Scientist: The target is an SMI1/KNR4 family protein from Streptomyces: MKQYQISDIFELMGPPRVTHEHPPSGWYTLEQRLGVELPRDYKRFVSRYAPIQVNGHLYFNHPATSRWNLGDWIEATVNEFRRGDFSQADCPGFDDGVTFGGPGGLIPLIDSDSGDYLFGAWESKNEAWRFLACNGDEQHFYEYRMSFPEWIFRYLAGEDMLGPNSGVFSPGPIMLESMPMDPEERSETWYGPERNSS

The starting minibinder is: MLSFSEKLAIVEDTFANVDISEEDRNRLYDLLQKVKDAFEKAGGSEDPPTLKAFKDLLLEIKYIFTVYGKPLILRKLFKMVLQ

The two are predicted to dock like this:
Amino acid sequence: MKQYQISDIFELMGPPRVTHEHPPSGWYTLEQRLGVELPRDYKRFVSRYAPIQVNGHLYFNHPATSRWNLGDWIEATVNEFRRGDFSQADCPGFDDGVTFGGPGGLIPLIDSDSGDYLFGAWESKNEAWRFLACNGDEQHFYEYRMSFPEWIFRYLAGEDMLGPNSGVFSPGPIMLESMPMDPEERSETWYGPERNSS
Amino acid sequence: MLSFSEKLAIVEDTFANVDISEEDRNRLYDLLQKVKDAFEKAGGSEDPPTLKAFKDLLLEIKYIFTVYGKPLILRKLFKMVLQ
């Protein structure tokens, strides 16, 4: 059985722009604000790299930064989705209609430059996180029953991890871009180590 | 398929209609002007400096619209100009 570990993702992505990891600060406050604990390996990924854009596509915010703040982004996103009409949406695990935010509802984790969203949902029955993508068509949420390391690994391999036809094959090194911390800072681009896919 | 000029026009129209402060609106217009200037200098080509200026503009839009609680307007804009 293949096991997906967050350290495998760190090897694919290479070092972050700075030479030290961010401390795991801000998570306690964020999780109190949200009323839930977030997936452990998602938090490890964010702590190491965020705020960052991956392959010019995925955006990751950080719980402790003033810009690109994860808590502010989650709250804004939840509020906007709650104002939307999702009463008829097909969302696995939400027989009485999809909910956003709080314990039991969908928590935004990632968005993309195509306007797609990946949410986390805690499933008490299995004591596990699952992920759901909202892909342009607000009538369907696409479920991914896997760990965060598996989700991101398969995304980097070019699989459809944000709903149907969402995969982008990228055989070269992973492209990373900083998200500027003030208006006068420019985004910087760097690449992970070479990878050979067969 | 939208031309780059059509994408810039959509961005400009979005700035005119979104409910944000005049200070932040003017900052977005200044960044948009930098993209237009780079595009004109390139002779209407999407050369690397123009695309970099456009990327910087889109990131600032994402930040400002998030601060003002406008992620659905942001989503609509990105779907139009990045598709």

Every structure and effect on binding discussed here comes from computation rather than measurement.

How does the binder substitution E60->L, in helix 3, fare?

Colleague: It comes out behind in the prediction, so the start remains our reference. E60 forms a salt bridge with target R67, which leucine only grazes. Losing that charge pairing probably explains the drop.

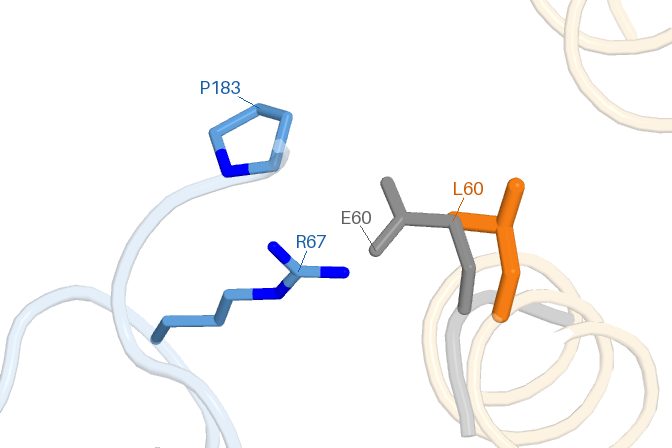
E60->L near target R67 and P183, with the old side chain gray, the new one orange and target residues blue. Dashes in these pictures mark polar contacts in a single prediction; the text goes by what most predictions agree on, which may be fewer bonds.

Scientist: What about K62->G, in the same helix?

Colleague: That candidate falls far behind. K62 rests against target Y59 and W68 and pairs with target D111. Glycine has no side chain for either job and can destabilize a helix, but its modelled placement is too uncertain to show what happens.

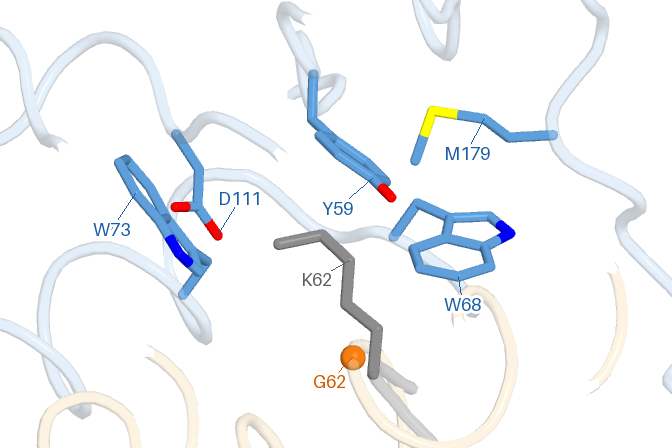
K62->G with target Y59, W68, W73, D111 and M179.

Scientist: And K52->Q, earlier in helix 3?

Colleague: The prediction puts it about level, and K52 stays. Glutamine lies against target R186, removing the lysine's like-charge encounter with it. However, a hydrogen bond to the target's S187 backbone goes, and binder R75 trades a salt bridge with target E138 for a backbone hydrogen bond to target G136. These changes may cancel.

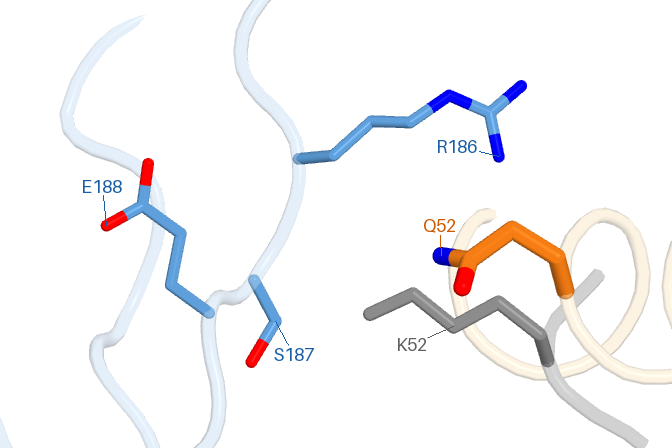
K52->Q beside target R186, S187 and E188.

Scientist: What does K55->Y do, a turn further along?

Colleague: It lands behind the reference. The lysine hydrogen-bonds to target Q53 and forms a salt bridge with target E177, whereas tyrosine finds no lasting partner. This polar spot seems to suit a flexible, positive side chain.

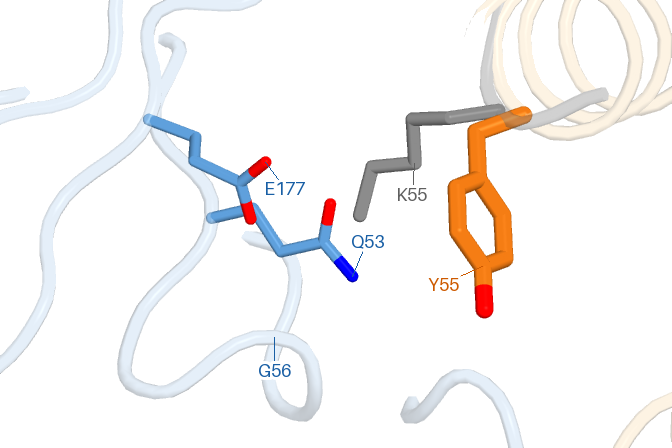
K55->Y with target Q53, G56 and E177.

Scientist: How about L59->F, also in helix 3?

Colleague: This candidate comes out far ahead in the prediction and becomes the reference. Leucine touches target W68 and P180. Phenylalanine keeps those and also reaches the target's Q53, Y59, M179 and S187. The broad ring apparently fills a largely hydrophobic site that leucine leaves partly empty.

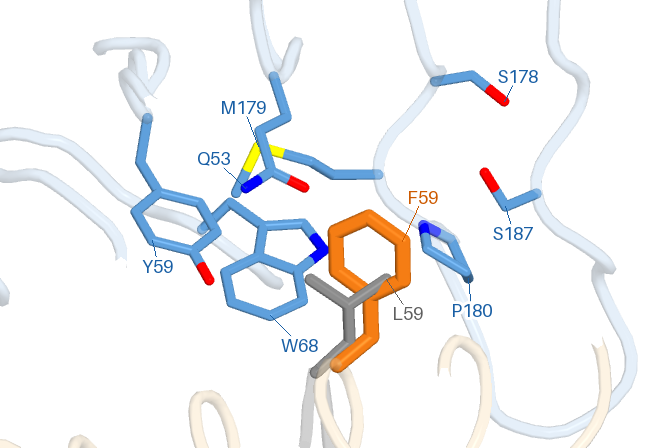
L59->F among target Q53, Y59, W68, M179, P180 and S187.

Scientist: With F59 in place, what happens with P71->L, in helix 4?

Colleague: It moves far ahead, so the reference now carries F59 and L71. Proline contacts only target E80, while leucine also covers A76 and T77 on that target helix. Fuller packing is a likely reason, though contacts shift elsewhere too, including a new hydrogen bond from binder D56 to target S187.

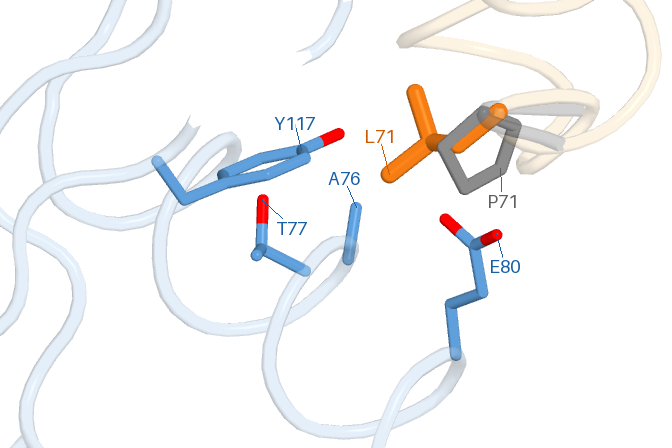
P71->L near target A76, T77, E80 and Y117.

Scientist: Back in helix 3, how does E60->A compare?

Colleague: It trails far behind the new reference. Alanine gives up the salt bridge to target R67 and makes no stable contact in return, while binder R75 loses its pairing with target E80. Since leucine also loses ground here, the negative charge probably matters.

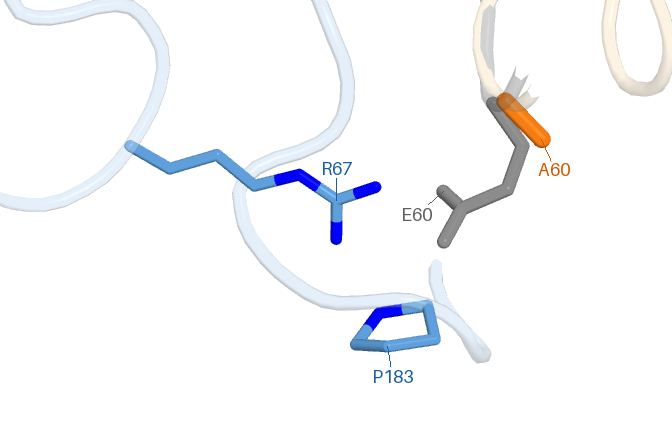
E60->A with target R67 and P183.

Scientist: What about L71->F?

Colleague: The two finish roughly even, so leucine is kept. The ring meets the same target residues, A76, T77 and E80, while binder R75 loses its hold on target E80 and Y117. Bulk beyond leucine appears to bring no net benefit.

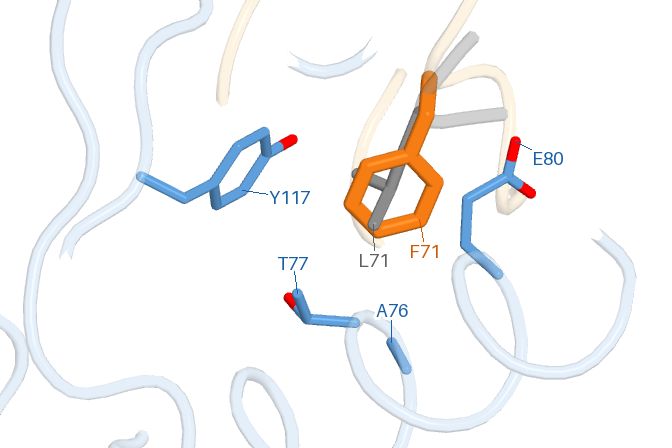
L71->F beside target A76, T77, E80 and Y117.

Scientist: And next door, L72->N?

Colleague: It comes out about level and isn't carried forward. In the reference, L72 hydrogen-bonds to target E80 through its backbone, and asparagine only brushes that residue. Neither side chain seems to contribute much to the interface.

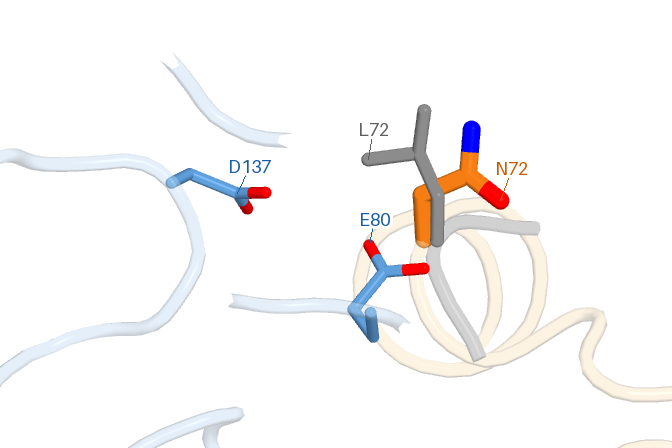
L72->N near target E80 and D137.

Scientist: What does adding a hydroxyl with F59->Y do?

Colleague: The prediction is close to a tie, and F59 stays. Tyrosine preserves the ring's packing and adds a hydrogen bond to target Q53, while binder K55 loses its packing against target E177. The shared aromatic ring looks like the important feature.

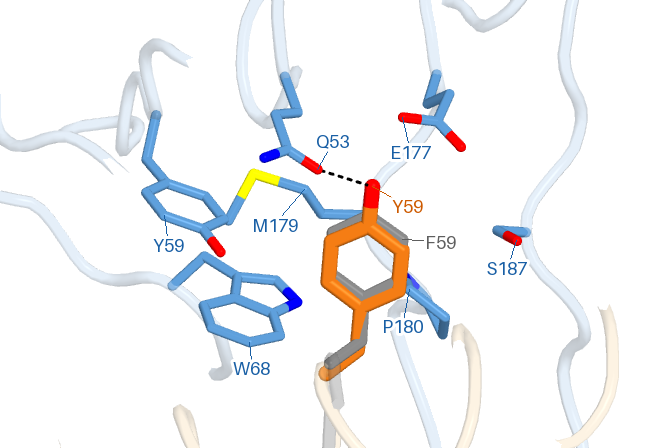
Binder F59->Y among target Q53, Y59, W68, E177, M179 and P180.

Scientist: And removing one with Y63->F, in helix 3?

Colleague: That candidate runs about even with the reference, which keeps Y63. Either ring lies against target R67 and W68, suggesting that the hydroxyl is dispensable.

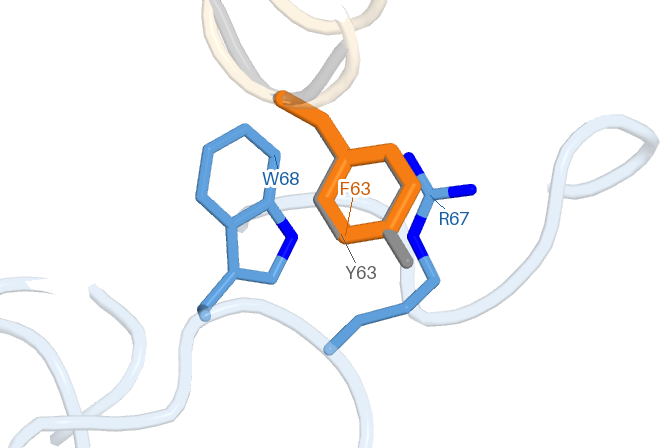
Y63->F beside target R67 and W68.

Scientist: How does K62->I fare?

Colleague: It comes out far behind in the prediction. Isoleucine still sits against target Y59 and W68 but cannot form the salt bridge with target D111. Binder K52 and D56 also lose hydrogen bonds to target S187. Taken with the glycine result, this suggests that lysine's charged tip is needed and packing alone cannot replace it.

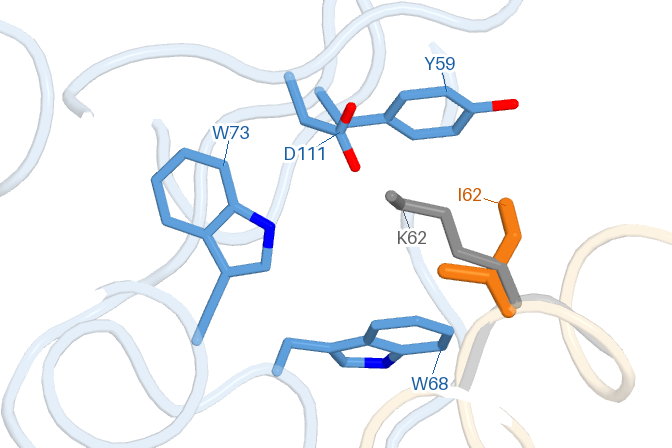
K62->I with target Y59, W68, W73 and D111.

Scientist: What about F39->Y, in helix 2?

Colleague: It ends up essentially level, leaving the reference unchanged. Neither residue makes persistent contact with the target, which fits the lack of effect.

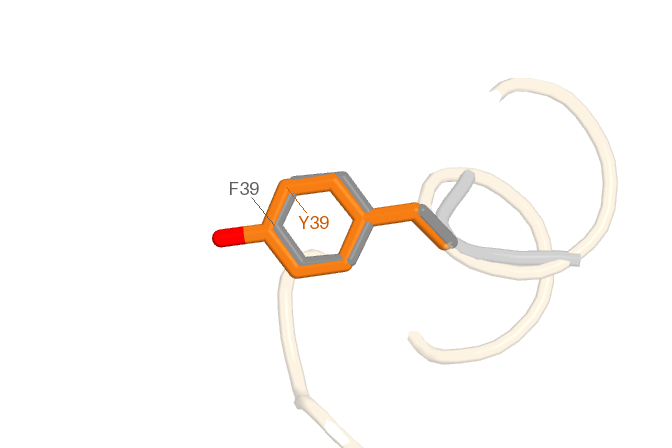
F39->Y, with no target residue near enough to draw.

Scientist: And D56->E, in helix 3?

Colleague: Neither clearly ahead nor behind, so D56 remains. Both acids form a salt bridge with target R186 and a hydrogen bond to the target's S187 backbone. Other nearby contacts rearrange, but the site seems to tolerate the extra length with the charge preserved.

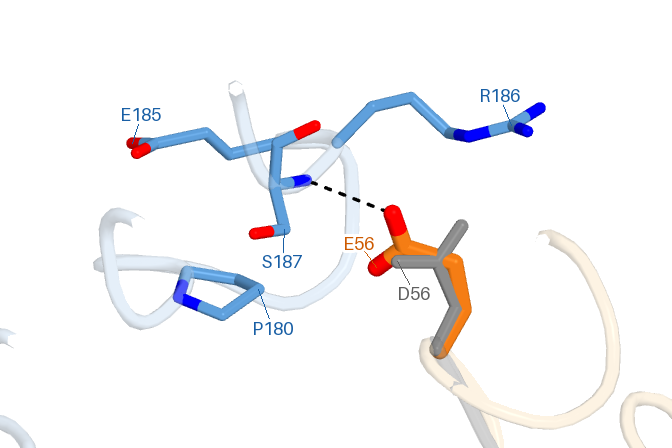
D56->E near target P180, E185, R186 and S187.

Scientist: What happens with F59->I?

Colleague: The prediction places it behind. Isoleucine retains target W68, M179 and P180 but no longer reaches target Q53, Y59 or S187, and binder K52, K55 and D56 shed contacts too. Like leucine, it appears too small to span this site.

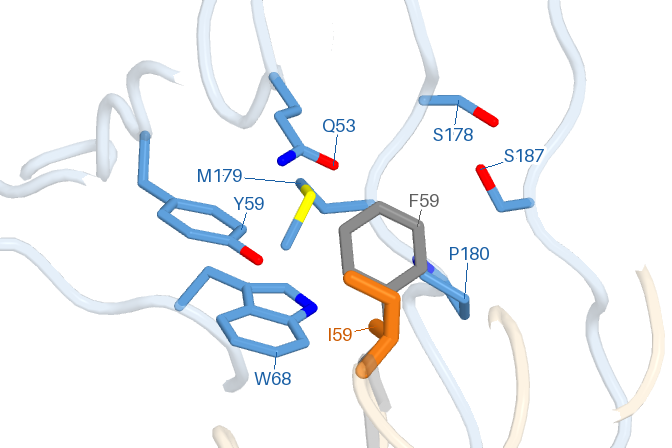
F59->I among target Q53, Y59, W68, M179, P180 and S187.

Scientist: Which candidate is best overall?

Colleague: The one combining L59->F and P71->L. It comes out far ahead of the start, with a confidently predicted interface: MLSFSEKLAIVEDTFANVDISEEDRNRLYDLLQKVKDAFEKAGGSEDPPTLKAFKDLLFEIKYIFTVYGKLLILRKLFKMVLQ

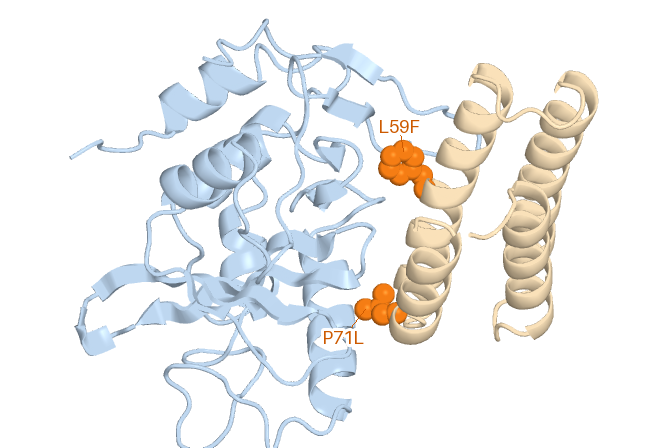
The whole final complex, with the target pale blue, the binder pale orange and the side chains from L59->F and P71->L as orange spheres.

Scientist: So what does this target want from a binder?

Colleague: The predictions favor an interface carried by binder helices 3 and 4. Position 59 does best with an aromatic ring, phenylalanine or tyrosine, against target Y59, W68, M179 and P180. Position 71 suits a sizeable hydrophobic residue, leucine or phenylalanine, across target A76, T77 and E80.

Around that packing, they favor complementary charges: binder K55 with target E177, binder E60 with target R67, and binder K62 with target D111. Either acid at binder position 56 pairs with target R186. The substitutions tried at binder positions 39, 52, 63 and 72 make little difference.

For predicted binding, avoid leucine or isoleucine at 59, proline at 71, and uncharged replacements at 55, 60 or 62, even one that preserves the local packing.